Interviewer: An RNA recognition motif poses a chemical problem: a binder must cover exposed aromatic rings on its strands while accommodating the lysines and arginines around them.

The target sequence is: MQENNKLYVGNLPYTIDDDALANLFAGIEGVEVAEAKVIIDKFSGRSKGFGFVTVANDEMAQVAITAMNGKEVEGREIVVNIAKPMTNRDDRRPSGGGRQNYGRTYR

The starting antibody Fv is: VH: QVQLVQSGAEVKKPGASVKVSCETSGYTFDEYEISWVRQAPGHGLEWMGWIFPYANFANYAQKLQGRVTMTTDTSTSTAYMELRSLRSDDTAVYYCARADIDINAADYWGQGTLVTVSS VL: DIQMTQSPSSVSASVGDRVTITCRASQGIDKLLAWFQHKPGKAPKLLIYAASYLQSGVPSRFSGSGSGTDFTLTISSLQPEDFATYYCQQGYDYPYTFGQGTRLEIK

Designer: Every structure and binding outcome here is predicted rather than measured. Binder residues are marked HC for heavy chain or LC for light chain, and unmarked residues are the target's. Numbering is sequential along each chain.

Interviewer: Is the variant with HC Ile103Val, HC Asp107Ala and LC Leu32Phe worse at binding than the starting sequence?

Designer: Yes, it is predicted to be far worse. In the parent sequence, HC Ile103 rests against Phe43 and Arg93, HC Asp107 forms a salt bridge with Arg93, and LC Leu32 meets Asp41. The variant cannot be placed reliably on the target, so its contacts offer no explanation.

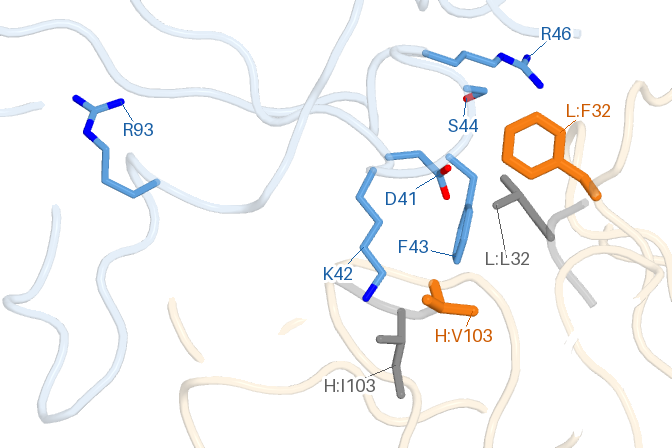
LC Leu32Phe and HC Ile103Val near Asp41, Phe43 and Arg93, with old side chains gray, new ones orange and target residues blue. Only one of the repeated predictions is pictured each time, with dashes for its possible hydrogen bonds; the discussion ignores those that don't recur across predictions.

Interviewer: Do HC Asp30Leu, HC Pro53Ala and HC Phe57His hurt binding?

Designer: No, they are predicted to help, and this becomes the parent sequence. HC His57 keeps a ring against Tyr8 and Val79 while adding a hydrogen bond to Tyr8, which phenylalanine cannot offer. HC Leu30 gives up a salt bridge with Lys84 but still lies against it, and HC position 53 only grazes Lys84 either way. The new hydrogen bond may contribute, though no mutation is isolated.

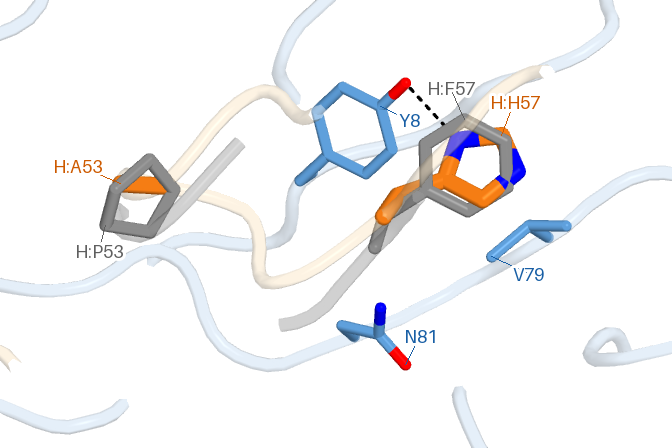
HC Phe57His and HC Pro53Ala with target Tyr8, Val79 and Asn81.

Interviewer: Do HC Tyr54Arg, LC Tyr49Trp and LC Tyr53Val improve binding?

Designer: No, predicted binding is far worse. HC Arg54 loses the tyrosine's packing against target Phe52 and brings a positive charge near Lys6, probably an unfavorable pairing. LC Trp49 keeps Phe43 but loses Arg93, while the smaller LC Val53 loses both Phe43 and Ser95.

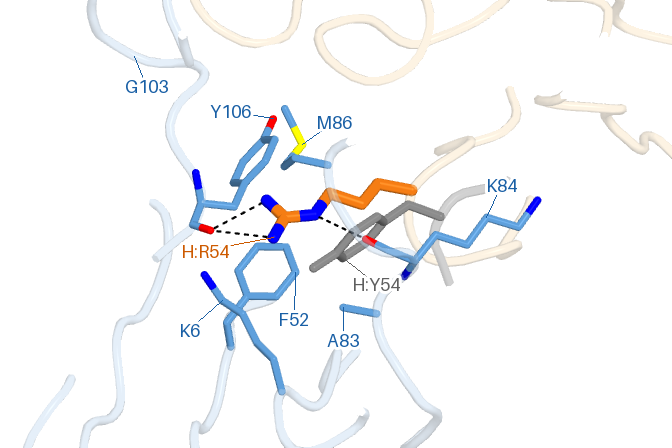
HC Tyr54Arg with target Lys6, Phe52, Lys84 and Met86.

Interviewer: Consider HC Tyr54Met, HC Asp102Tyr and HC Asn104Asp. Do they raise, lower or preserve binding?

Designer: They preserve it in the prediction, so the parent sequence stays. HC Met54 retains contact with target Phe52 and the backbone hydrogen bond to Lys84. HC Tyr102 trades Arg99 for Ile39 and target Tyr102, and HC Asp104 turns a hydrogen bond with Lys48 into a salt bridge. The pose shifts, and gains and losses apparently balance.

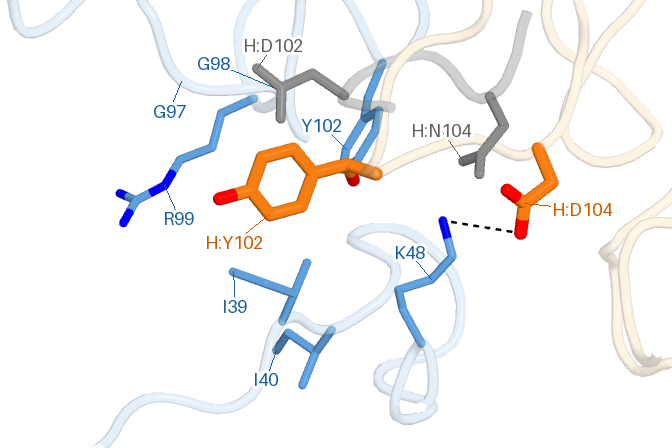
HC Asp102Tyr and HC Asn104Asp with target Ile39, Lys48, Arg99 and Tyr102.

Interviewer: I wonder how HC Tyr54Thr, HC Ile101Trp and LC Tyr49Met affect recognition.

Designer: Modelled recognition looks essentially the same, and they are not kept. HC Thr54 still touches target Phe52 and Met86. HC Trp101 extends beyond Lys48 and Phe50 to Ile39, Phe52, Met86 and Arg89, but LC Met49 lets go of Phe43 and Arg93. Broader coverage in one place may offset losses in another.

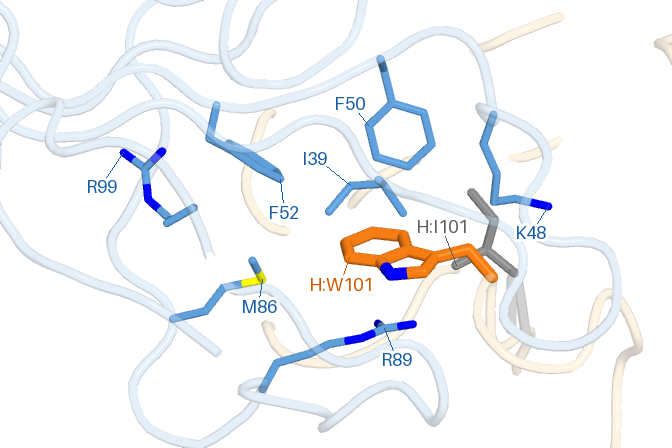
HC Ile101Trp with target Ile39, Lys48, Phe50 and Phe52.

Interviewer: Is the variant with HC Tyr54Phe, LC Tyr92Leu and LC Asp93Asn worse than the parent sequence?

Designer: No, it is predicted to be equivalent, and the parent sequence stands. HC Phe54 keeps target Phe52 and Met86 and adds Tyr8, suggesting the hydroxyl is dispensable here. LC Leu92 still leans on Arg46 without the backbone hydrogen bond, and LC Asn93 loses the hydrogen bond to Tyr14.

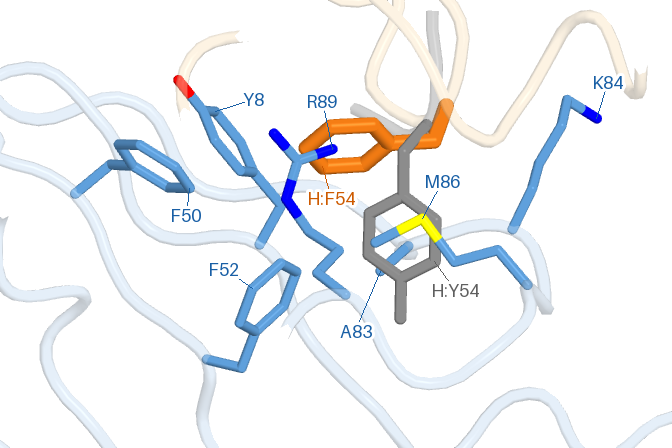
HC Tyr54Phe with target Tyr8, Phe52 and Met86.

Interviewer: Do HC Glu31Lys, HC Phe52Trp and LC Leu32Thr hurt binding?

Designer: No, they help predicted binding and are carried forward. HC Trp52 presents a larger ring system to the same Tyr8 and Phe50. HC Lys31 leaves Arg89 and Arg99 and merely brushes Met86, while LC position 32 remains peripheral. In the shifted pose, the backbone of HC Asn56 gains a hydrogen bond to Asn81. Better seating on the strands may explain the gain.

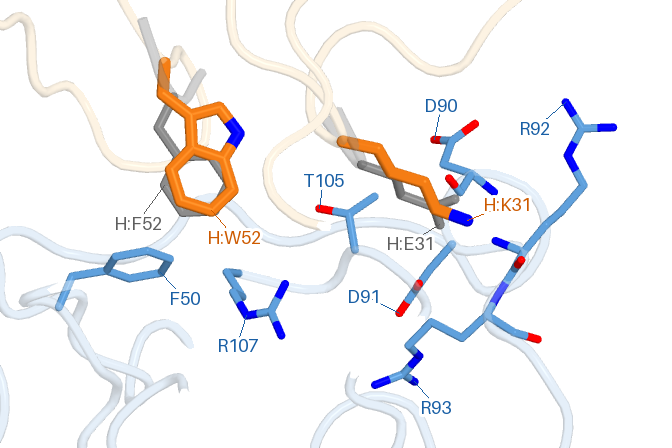
HC Glu31Lys and HC Phe52Trp with target Phe50, Asp91 and Arg92.

Interviewer: Do HC Tyr54Leu, HC Asn104Asp and LC Gly91Ser improve binding?

Designer: No, they make computed binding worse. HC Leu54 keeps most of the tyrosine's packing but loses its hydrogen bond to Lys6. HC Asp104 again pairs with Lys48, but now also sits near Asp41, which may repel it. LC position 91 stays out of steady contact, and HC His57 loses its hydrogen bond to Tyr8.

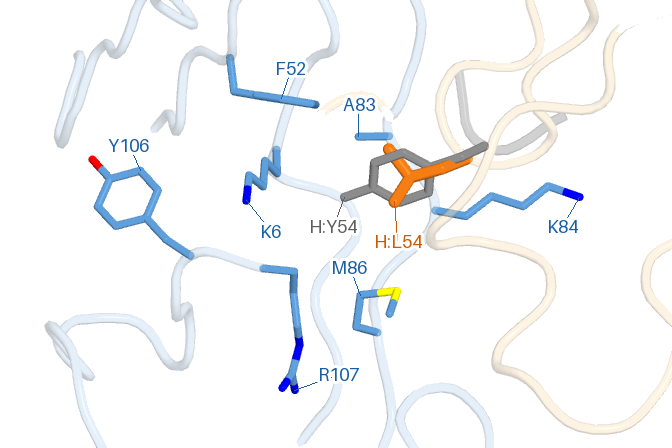
HC Tyr54Leu with target Lys6, Phe52, Ala83 and Met86.

Interviewer: Consider LC Tyr92Trp alone. Does it raise, lower or preserve binding?

Designer: It raises predicted binding and joins the parent sequence. The tryptophan keeps the packing and backbone hydrogen bond with Arg46 and also reaches Ser44. This mutation earns the credit itself, probably because the broader indole covers more of the target loop.

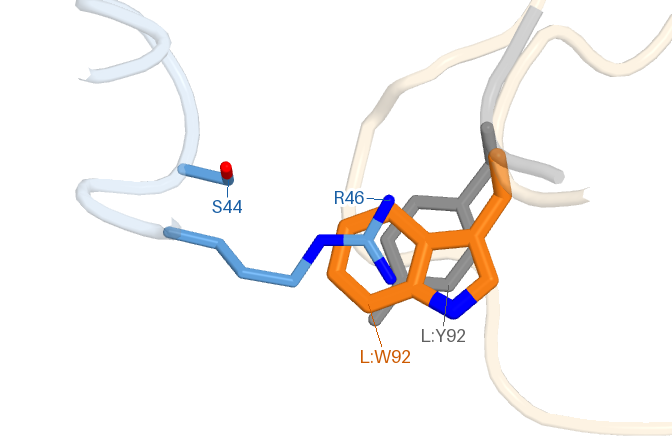
LC Tyr92Trp with target Ser44 and Arg46.

Interviewer: Could you help me understand how HC Lys31Glu, LC Asp30Ser and LC Trp92Tyr affect recognition?

Designer: Predicted recognition suffers greatly. HC Glu31 keeps Met86 and adds hydrogen bonds to Thr87 and Arg99, LC Ser30 adds one to the Phe43 backbone, and LC Tyr92 keeps the tryptophan's partners. Those contacts do not explain the drop. However, a favorable mutation is reversed, and the shifted pose loses the backbone-to-backbone bond between HC Tyr54 and Lys84.

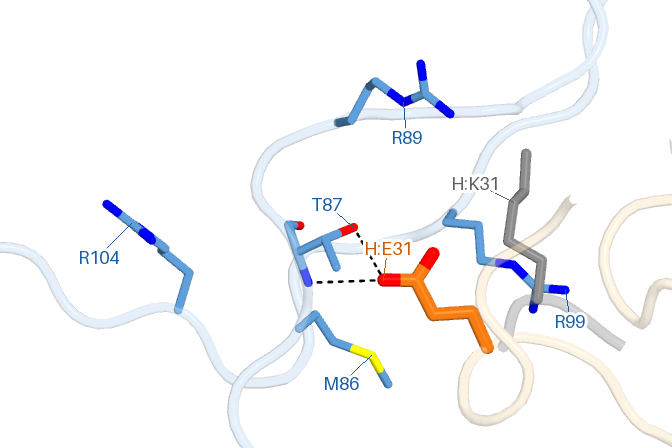
HC Lys31Glu with target Met86, Thr87 and Arg99.

Interviewer: Is the variant with HC Ala55Leu, LC Thr32His and LC Tyr53Ile worse at binding?

Designer: Yes, far worse in the prediction. HC Leu55 still touches Tyr8, but both it and HC Asn56 lose their backbone hydrogen bonds to Asn81, suggesting that added bulk displaces the loop. LC Ile53 retains Phe43, and new hydrogen bonds from LC His32 to Asp41 and Ser44 do not rescue the variant.

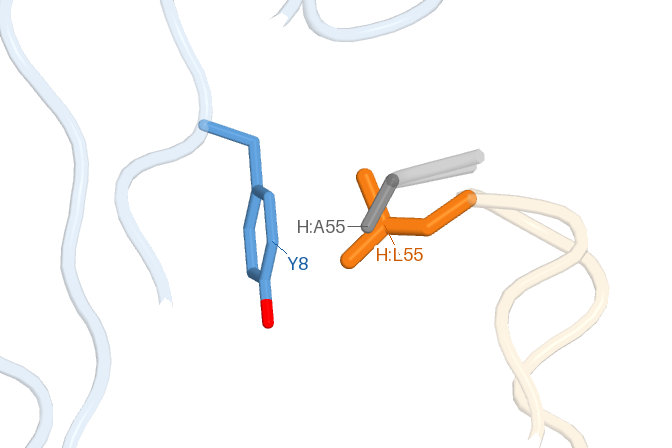
HC Ala55Leu with target Tyr8.

Interviewer: Do HC Leu30Phe, HC Ala55Tyr and LC Trp92Met hurt binding?

Designer: Yes, they are expected to hurt it severely. In the parent sequence, HC Leu30 covers Lys84 and Met86, HC Ala55 meets Tyr8 and Asn81, and LC Trp92 covers Ser44 and Arg46. No trustworthy arrangement emerges for the variant, so crowding at HC position 55 is only a possibility.

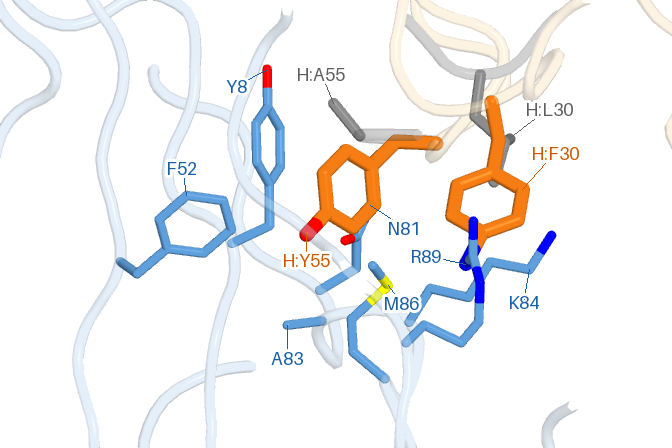
HC Ala55Tyr and HC Leu30Phe with target Tyr8, Asn81, Lys84 and Met86.

Interviewer: Do HC Tyr54Lys, HC Ile103Leu and LC Asp93Tyr improve binding?

Designer: No, modelled binding is far worse. HC Lys54 stops packing against Ala83, Lys84 and Met86 and, like the earlier arginine, approaches Lys6, again suggesting repulsion. LC Tyr93 lies against Tyr14 and Arg46 but forfeits the salt bridge to the latter, and HC Leu103 loses a faint contact with Phe43.

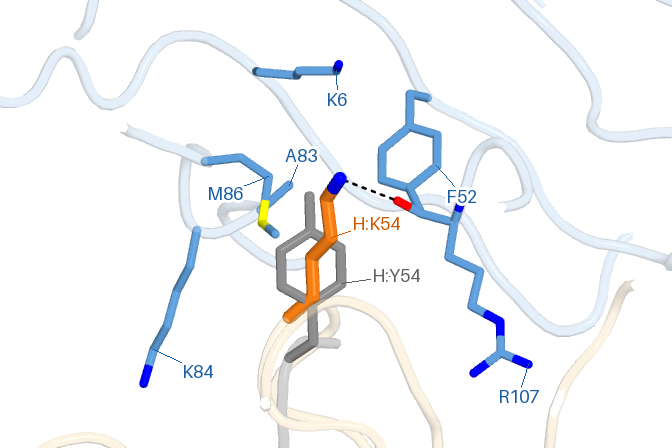
HC Tyr54Lys with target Lys6, Phe52 and Lys84.

Interviewer: Consider HC Trp52Met, HC Ile101Arg and LC Asp30Phe. Do they raise, lower or preserve binding?

Designer: They lower predicted binding. HC Met52 keeps Tyr8 and Phe50 but loses target Tyr102. HC Arg101 loses the backbone hydrogen bond to Lys48 and places positive charge near Arg92. Either change could outweigh the contact LC Phe30 gains with Phe43.

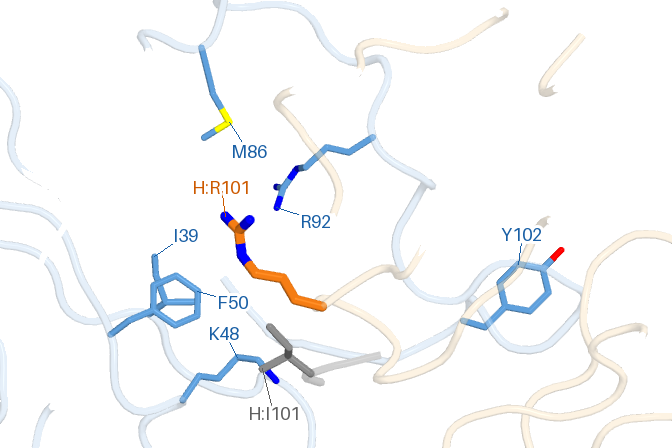
HC Ile101Arg with target Lys48, Phe50 and Arg92.

Interviewer: I wonder what HC Tyr32Phe, HC Glu33Gln and LC Asp30Ser do to recognition.

Designer: Predicted recognition improves, and the mutations are kept. HC Phe32 loses a marginal contact with Arg104, HC position 33 has no stable partner before or after, and LC Ser30 only skims Phe43 and Ser44, where the aspartate rests against Ser44. The contacts leave this gain unexplained.

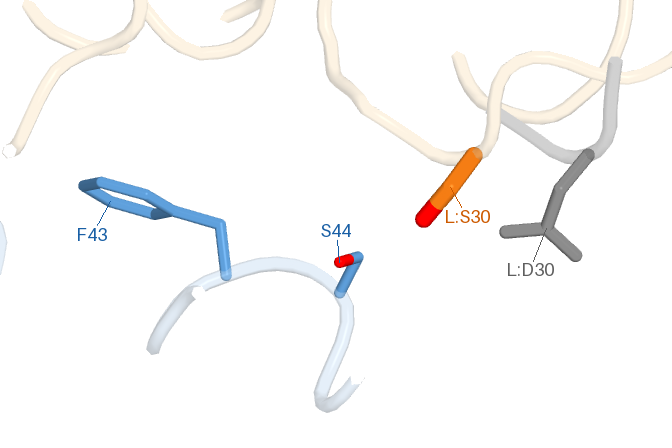
LC Asp30Ser with target Phe43 and Ser44.

Interviewer: Which design is best overall?

Designer: That last variant, which has a confidently modelled interface and is predicted to bind far better than the start.

Its sequence is: VH: QVQLVQSGAEVKKPGASVKVSCETSGYTFLKFQISWVRQAPGHGLEWMGWIWAYANHANYAQKLQGRVTMTTDTSTSTAYMELRSLRSDDTAVYYCARADIDINAADYWGQGTLVTVSS VL: DIQMTQSPSSVSASVGDRVTITCRASQGISKTLAWFQHKPGKAPKLLIYAASYLQSGVPSRFSGSGSGTDFTLTISSLQPEDFATYYCQQGWDYPYTFGQGTRLEIK

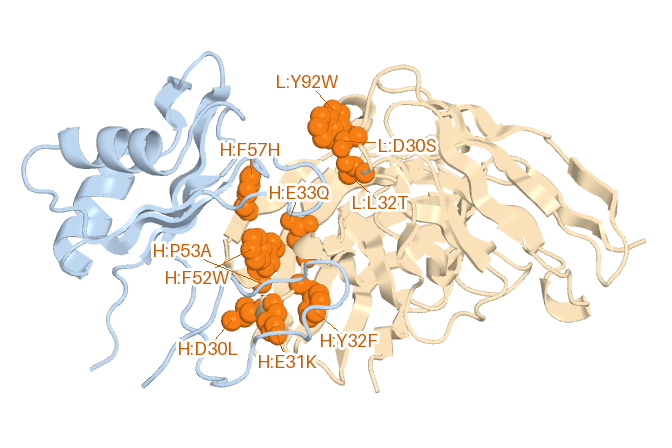
The final complex, with the target pale blue, the binder pale orange and side chains that differ from the start as orange spheres.

Interviewer: What does this target want from a binder?

Designer: The predictions favor a closely seated HC CDR2 loop on the strands. That means a broad aromatic at HC 52 against Tyr8 and Phe50, a hydrogen-bonding ring at HC 57 against Tyr8, and a small residue at HC 55, where the backbone meets Asn81. HC 54 suits an uncharged side chain against target Phe52, with its backbone bonded to Lys84. Tyrosine is retained there, while phenylalanine, methionine and threonine appear in neutral variants and leucine in a worse one.

Around that core, they favor hydrophobic residues at HC 30 and HC 101, a neutral amide at HC 104 between Asp41 and Lys48, and aromatics at LC 49 and LC 53 around Phe43. Tryptophan at LC 92, over Ser44 and Arg46, is the only preference isolated by a single mutation. The combined variants suggest avoiding bulk at HC 55 and positive charge at HC 54 or HC 101, where the target's own basic residues lie close by.